User: The target is an archaeal DUF424 domain-containing protein, with this sequence: MILVKIHKSQDKEIISLCDKDLIGKTLQDGEIHLEVSESFYKGDEIKDEKELLDLLEKCPNINILGKESVEFAIKNNIIEKSNIIKIKGVPYAIKVAL

The starting design is an 86-residue minibinder: GSAPEYSISAKTAVEILRELRGVKIERVSPTEVLIEKSDETERRIREVFKKHGYEELFSEKLTPEDYEKLVILFASIKAPLTIIAQ

The predicted pose of the binder on its target:
Amino acid sequence: MILVKIHKSQDKEIISLCDKDLIGKTLQDGEIHLEVSESFYKGDEIKDEKELLDLLEKCPNINILGKESVEFAIKNNIIEKSNIIKIKGVPYAIKVAL
Amino acid sequence: GSAPEYSISAKTAVEILRELRGVKIERVSPTEVLIEKSDETERRIREVFKKHGYEELFSEKLTPEDYEKLVILFASIKAPLTIIAQ
């Protein structure tokens, strides 16, 4: 199950996608420490997939964590497979506009 | 290439963060960080981005607009992600 959280402040927007079962965990892989915090990742379940895809295609900054979330993003051409890393075996991807 | 200059991968983002370890970047909210502004910080940021092929995304001297791009980049990757000091 994928959770979606929209972080919007004035002219800045980040959308996070995260597998529900990862919420509250800490993923540590060498020097990398990823906190799956509720404040950043605990959003809402997907209710309208088409509306979500429209938002994702227009959002310059997307943060994607987990097998289901990353597979959804690849399937819908939001991110490419080559842009994925694994943190303690968990897929993680970002899209950042510069 | 197919991707515009907008797609920095998670792998590259982690490498950039690792290489900027000495730069003070403090998370304030999910969409904001504070970046220490100094000649040394600007030089270091430009060196790291040049190494990764992104120098042309930023002006020779970092403008306020360039710093806004950096704020969004670092907020996007530092909100959940920390590089633990040894």
């Amino acid at each position: 199950m994928i959770l979606v959280k929209i972080h919007k402040s004035q002219d800045k927007e980040i959308i996070s996608l995260c597998d529900k079962d990862l919420i509250g965990k800490t993923l540590q892989d060498g020097e990398i420490h990823l906190e799956v915090s509720e404040s950043f990742y605990k959003g809402d379940e997907i209710k309208d997939e088409k509306e979500l895809l429209d938002l994702l295609e227009k959002c310059p900054n997307i943060n994607i964590l987990g097998k289901e979330s990353v597979e959804f993003a690849i399937k819908n051409n939001i991110i490419e497979k080559s842009n994925i890393i694994k943190i303690k075996g968990v897929p993680y991807a970002i899209k950042v506009a510069l | 290439g197919s991707a515009p200059e907008y797609s920095i991968s998670a792998k590259t983002a982690v490498e950039i963060l690792r290489e900027l370890r000495g730069v003070k970047i403090e998370r304030v909210s999910p969409t904001e960080v504070l970046i220490e502004k100094s000649d040394e910080t600007e030089r270091r940021i430009r060196e790291v981005f040049k190494k990764h092929g992104y120098e042309e995304l930023f002006s020779e001297k970092l403008t306020p607009e360039d710093y806004e791009k950096l704020v969004i980049l670092f907020a996007s990757i530092k909100a959940p992600l920390t590089i633990i000091a040894q």

What site does it cover?

Model: It covers a hydrophobic surface that includes target Ile32, Leu34, Tyr92, Ile94 and Val96, with polar Asn63 alongside, and pairs a strand with the target backbone from Glu31 to Glu35. All structures and binding effects here are computed predictions, not experimental findings. Each candidate is built on the best design so far, called the template.

User: Does the Thr31Val + Ser76Asn + Ile84Lys candidate outperform the starting design?

Model: Yes, it is predicted to bind far better, and it becomes the template. In the binder's third helix, Asn76 keeps serine's backbone hydrogen bond to target Asn63, adds side-chain bonds to Asn63 and the Lys95 backbone, and rests against Ile14 and Ile94. Binder Val31 adds contact with target Glu13, while Lys84 preserves the strand pairing. The amide's longer reach may explain the gain, but no substitution is isolated.

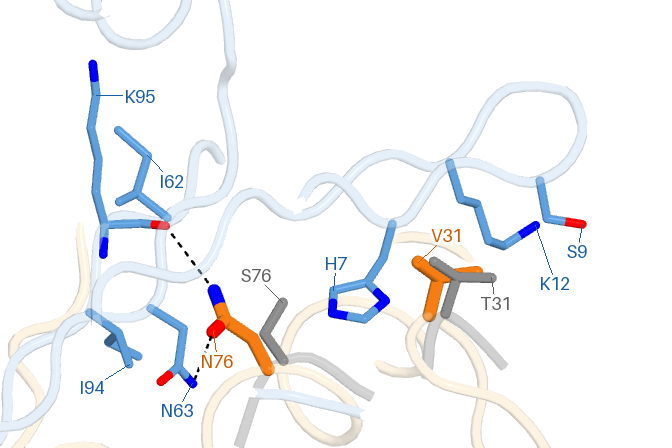
Ser76Asn and Thr31Val, with old side chains gray, new ones orange, and target residues including His7, Asn63 and Lys95 blue. Only one of the repeated predictions is pictured each time, with dashes for its possible hydrogen bonds; the text goes by what most predictions agree on, which may be fewer bonds.

User: Is Ser7Ile bad news for binding?

Model: No, the prediction is neutral, so the template stays. In this binder loop, serine only grazes target Val96 and isoleucine only grazes Asn83, so the added hydrophobic surface seems to find little use.

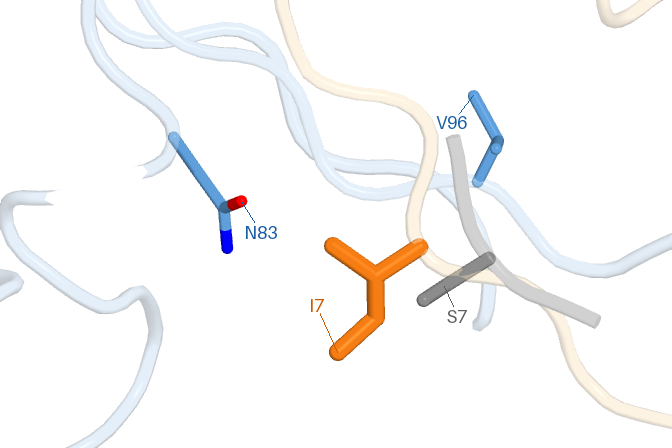
Ser7Ile with target Asn83 and Val96.

User: Would you expect Ala10Phe + Lys69Leu + Asn76Trp to help the binder engage?

Model: No, it should hinder engagement severely, and it is dropped. In the template, binder Ala10 sits against target Ile85 and Ala93, binder Lys69 against target Leu98, and binder Asn76 among its hydrogen-bond partners. The candidate cannot be placed reliably, so its contacts are unknown. Crowding by the large aromatic rings is one plausible cause.

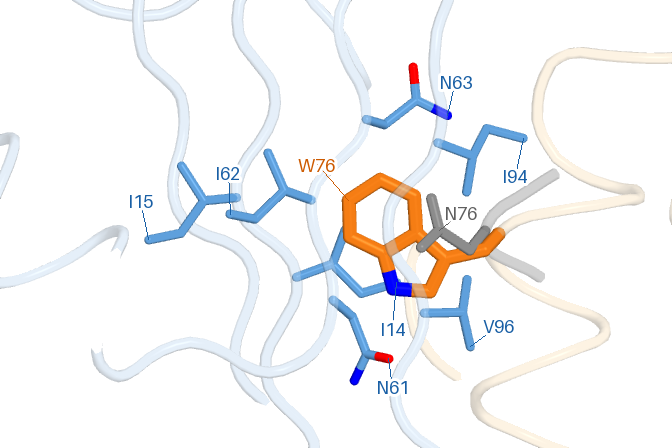
Asn76Trp with target Ile14, Asn63, Ile94 and Val96.

User: What does Lys69Arg + Ala79Gln + Lys84Glu do to binding?

Model: It weakens predicted binding, and the template stands. All three positions keep their partners, and binder Glu84 even adds a hydrogen bond to target His33. Elsewhere, binder Ile77 and Pro80 lose contacts with target Tyr92. That shift, or an acid placed near target Glu31, may be the cost.

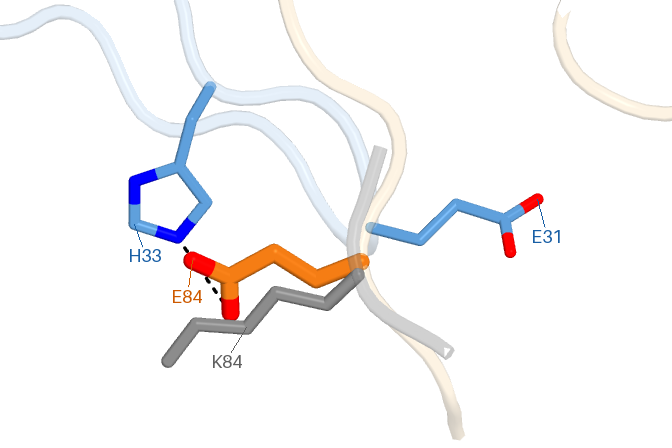
Lys84Glu with target Glu31 and His33.

User: Is the Leu81Ile version a better binder than the template?

Model: Yes, it is modelled as the better binder and becomes the template. This residue in the binder's pairing strand still touches target Ile87 and Tyr92, but trades Leu34 for Ile32. Binder Asn76 also gains a hydrogen bond to the target Ile62 backbone. Isoleucine branches close to the backbone, which generally suits strands and may improve the fit here.

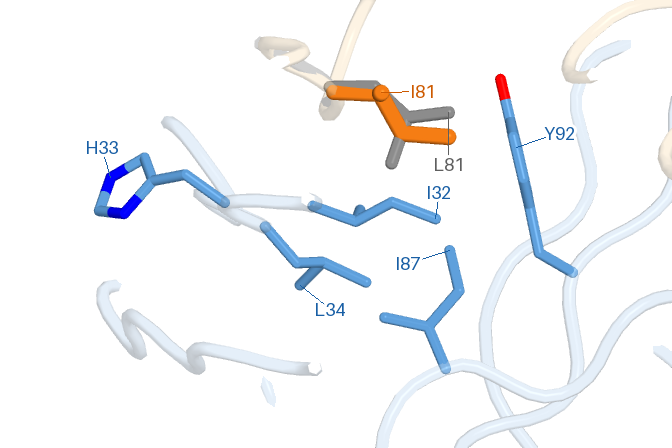
Leu81Ile with target Ile32, Leu34, Ile87 and Tyr92.

User: Gain, loss or no change from Ile8Glu?

Model: A large predicted loss, so Ile8 stays. This binder loop residue lies against target Val96 and Leu98, whereas glutamate only brushes Ile94 and Val96. A carboxylate is costly to strip of water, and these nonpolar neighbours probably offer nothing in return.

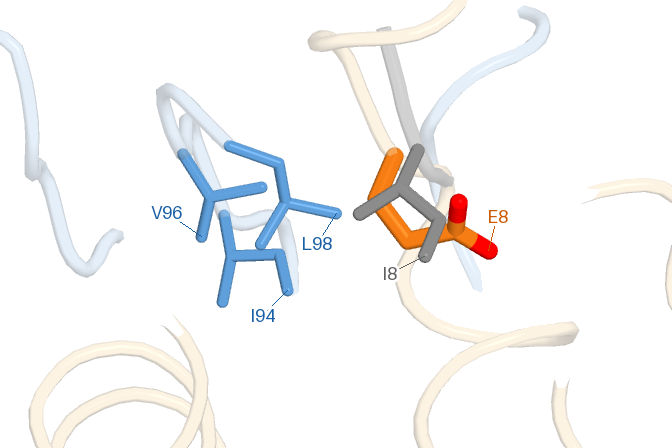
Ile8Glu with target Ile94, Val96 and Leu98.

User: Does the Pro80Ile candidate outperform the template?

Model: No, it is predicted to underperform badly and is set aside. Binder Pro80, just before the pairing strand, nestles against target Tyr41 and Tyr92. Isoleucine keeps both and adds Leu34 and Phe40, so the local contacts do not explain the loss. Its bulk may shift the binder, whose Ala10 loses a backbone hydrogen bond with target Asn83.

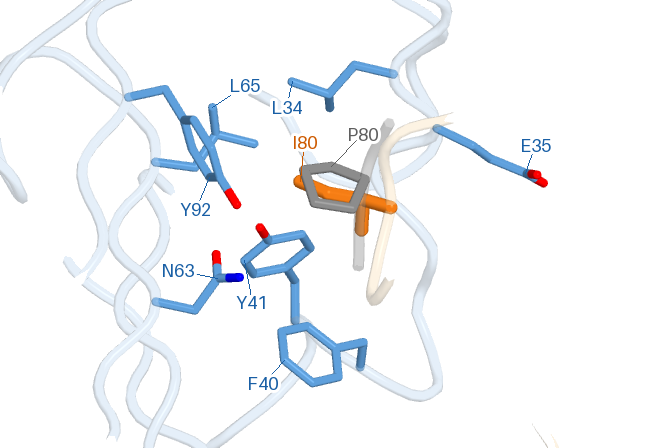
Pro80Ile with target Leu34, Phe40, Tyr41 and Tyr92.

User: Is Leu73Met + Asn76Gln + Ile83Tyr bad news?

Model: Yes, computed binding suffers, and the template is unchanged. Binder Met73 keeps target Val96 but loses Leu98, while binder Tyr83 adds target Ile32. Binder Gln76 still bonds to target Asn63 but no longer to the Ile62 backbone. The longer amide may fit less well, though the three effects cannot be separated.

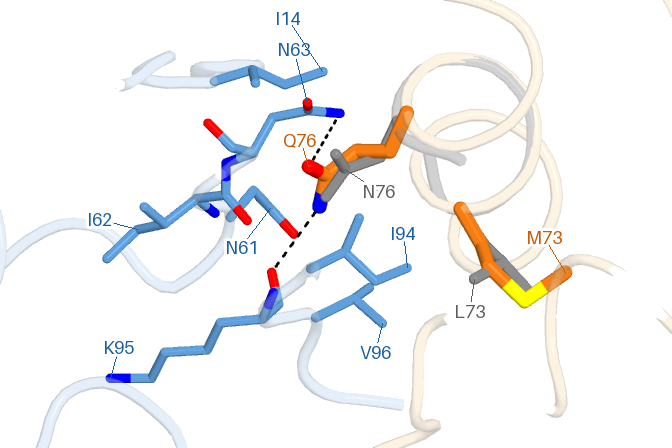
Asn76Gln and Leu73Met with target Ile62, Asn63, Lys95 and Val96.

User: Would you expect Pro80Tyr to help?

Model: No, it should hinder binding greatly, so proline stays. Tyrosine keeps the backbone hydrogen bond with target Glu35 but loses proline's contacts with Tyr41 and Tyr92. The ring is probably too large for the space beside them.

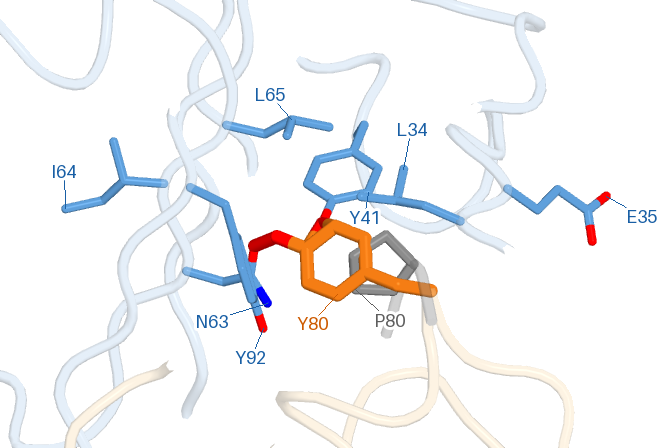
Pro80Tyr with target Glu35, Tyr41 and Tyr92.

User: What does Tyr6Ala + Pro80Ser + Lys84Arg do?

Model: Nothing notable; predicted binding holds steady, and none is adopted. Binder Ala6 replaces tyrosine's packing against target Leu98 with a backbone hydrogen bond. Binder Ser80 hydrogen-bonds to target Tyr41 and Tyr92, as binder Arg84 does to target His33. These polar gains may simply offset lost packing.

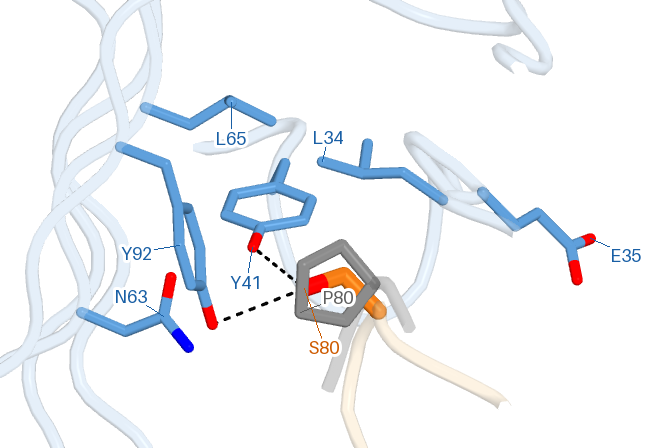
Pro80Ser with target Leu34, Tyr41 and Tyr92.

User: Is the Ser9Thr + Val14Ile + Ile83Leu version a better binder?

Model: Yes, it is predicted to be, and it becomes the template. Binder Thr9 meets target Asn83, as serine does. In the binder's first helix, position 14 switches from target Ile85 to Ile32, and in its pairing strand, position 83 switches from target Glu31 to that same Ile32. Enclosing this hydrophobic residue could explain the gain, although the credit belongs to the set.

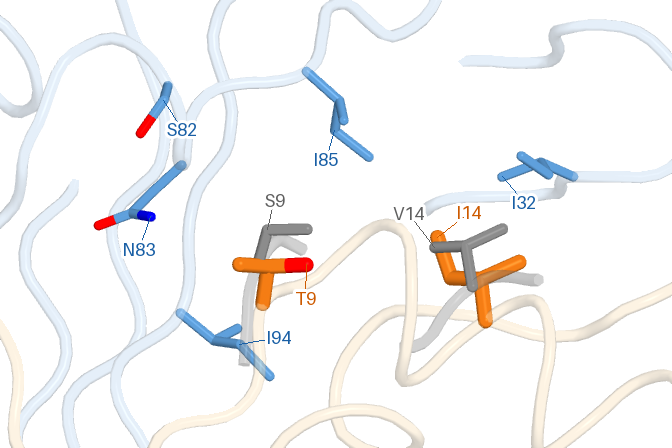
Ser9Thr and Val14Ile with target Ile32, Asn83 and Ile85.

User: Gain, loss or no change from Ile77Val + Pro80Asn + Ile81Val?

Model: A predicted loss, so the template stays. Binder Ile77 presses against target Tyr92 and Ile94, which the shorter valine hardly reaches. Binder Asn80 adds hydrogen bonds to target Tyr41 and Tyr92, and binder Val81 keeps isoleucine's partners. Thinner hydrophobic packing is a reasonable suspect, but no substitution is tested alone.

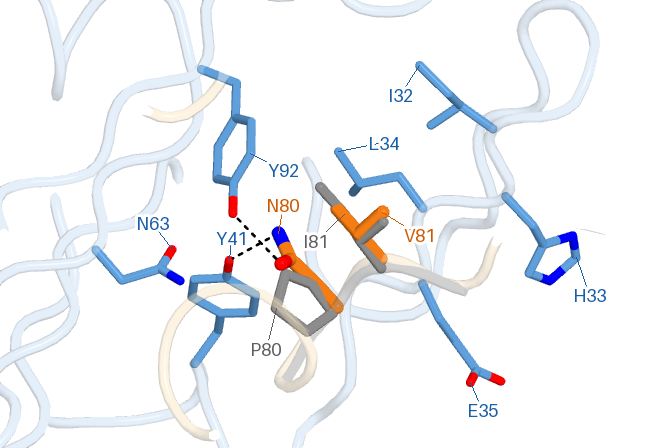
Pro80Asn and Ile81Val with target Leu34, Tyr41 and Tyr92.

User: Does Glu5Thr + Ser7Ile + Lys78Met outperform the template?

Model: No, they are predicted to perform alike, and the template is kept. Binder Ile7 reaches target Lys95 and Ala97, where serine only skims Val96, but binder Ile8 loses its packing against Val96, perhaps cancelling the benefit. On the binder, Thr5 scarcely reaches the target, and position 78 makes no lasting contact either way.

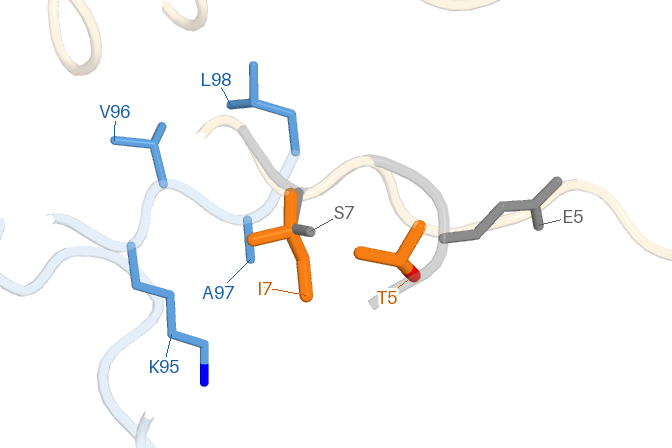
Ser7Ile and Glu5Thr with target Lys95, Val96, Ala97 and Leu98.

User: Is Pro80Ser on its own bad news?

Model: No, it is neutral in the predictions, and the template retains proline. Serine gives up packing against target Tyr92 but hydrogen-bonds to it and to Tyr41, while the backbone bond with Glu35 persists. Set beside isoleucine and tyrosine, this suggests that small size matters more here than hydrophobicity.

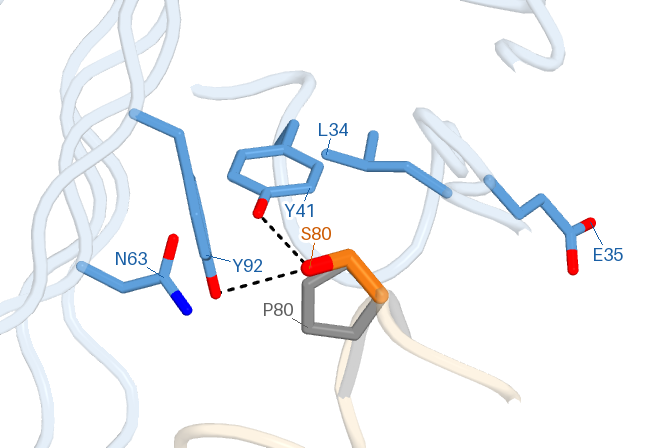
Pro80Ser with target Glu35, Tyr41 and Tyr92.

User: Would you expect Ile8Val to help engagement?

Model: No, modelled engagement seems unaffected, so Ile8 remains. Valine loses side-chain contact with target Val96 but keeps the backbone hydrogen bond to it and still leans on Leu98. A smaller nonpolar residue apparently suffices where glutamate does not.

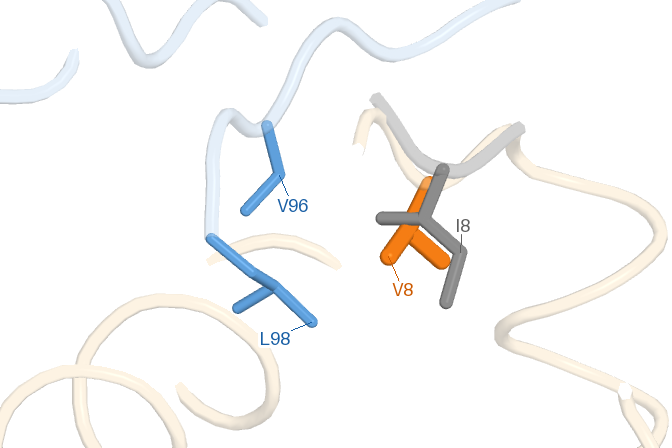
Ile8Val with target Val96 and Leu98.

User: What does Tyr6Pro do to binding?

Model: Predicted binding holds steady, as does the template. Proline in this binder loop loses the aromatic ring's contact with target Leu98 but keeps the backbone hydrogen bond, suggesting that the ring contributes little.

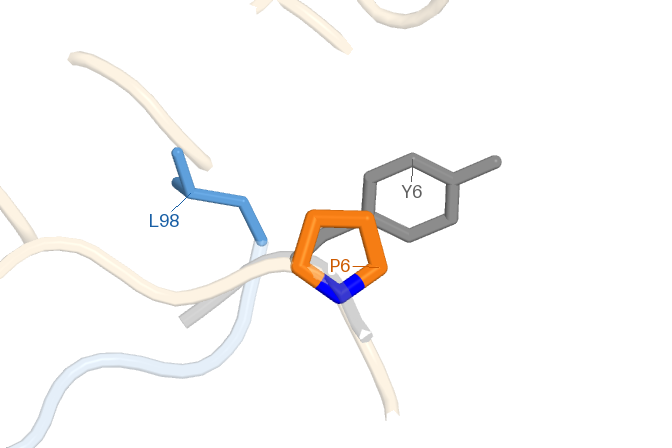
Tyr6Pro with target Leu98.

User: Is the Val48Ala version a better binder?

Model: No, they are computed to be on par, and Val48 stays. This position in the binder's second helix has no persistent target contact with either side chain, which probably explains the indifference.

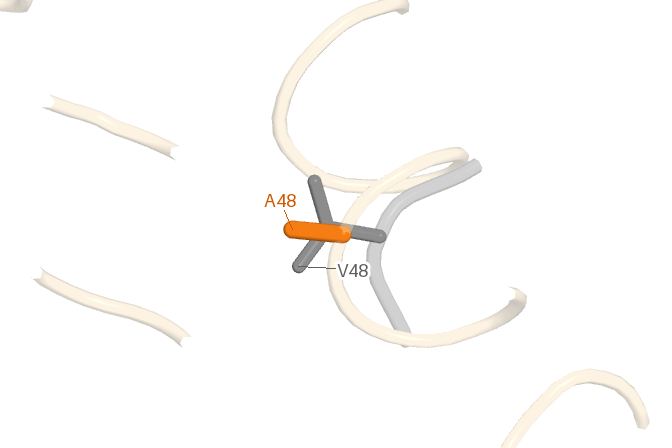
Val48Ala, with no target residue close enough to be drawn.

User: Gain, loss or no change from Ile81Glu?

Model: A large predicted loss, so Ile81 stays. Isoleucine lies against target Leu34 and Tyr92, whereas glutamate makes only glancing contact with His33, Leu34 and Glu35. Binder Glu32 also loses its salt bridge to target Lys12. A charge seems poorly suited to the hydrophobic patch beside the paired strands.

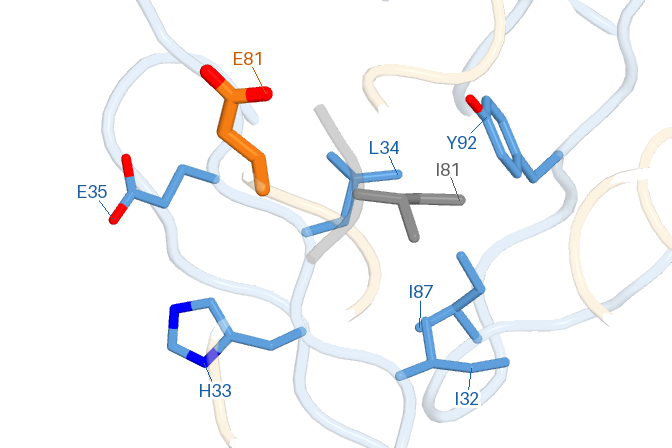
Ile81Glu with target His33, Leu34, Glu35 and Tyr92.

User: Which design is best overall, and what does this target want from a binder?

Model: The best carries Ser9Thr + Val14Ile + Thr31Val + Ser76Asn + Leu81Ile + Ile83Leu + Ile84Lys and is predicted to bind far better than the start, with a confidently modelled interface. Its sequence is: GSAPEYSITAKTAIEILRELRGVKIERVSPVEVLIEKSDETERRIREVFKKHGYEELFSEKLTPEDYEKLVILFANIKAPITLKAQ

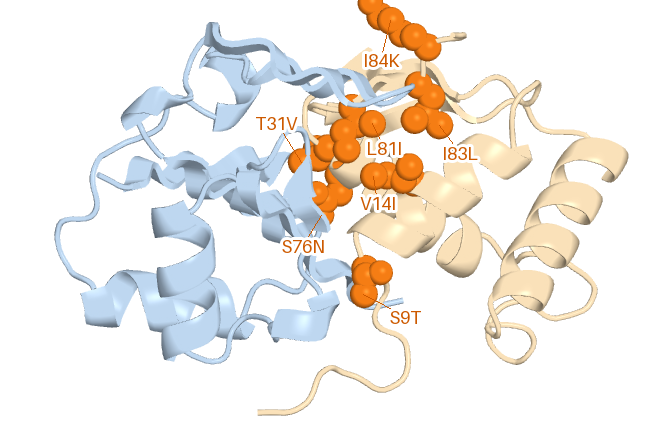
The whole final complex, with the target pale blue, the binder pale orange, and side chains that differ from the start as orange spheres.

The predictions favor a binder strand paired with target Glu31 to Glu35 and supported by aliphatic side chains: Ile81 against target Leu34 and Tyr92, and binder Ile14 and Leu83 around target Ile32. In the third helix, they favor Asn76 bonding to target Asn63 and Ile77 covering target Tyr92 and Ile94. The preferences at binder positions 14, 76, 77 and 83 rest on combined substitutions, so they are less certain.

Binder position 8 does best with isoleucine or valine beside target Leu98, and position 80 with compact proline or serine beside target Tyr41 and Tyr92. Binder positions 6, 7 and 48 tolerate the changes tried. The predictions argue against glutamate at 8 or 81, bulky residues at 80 and, more tentatively, large aromatics at 10 or 76.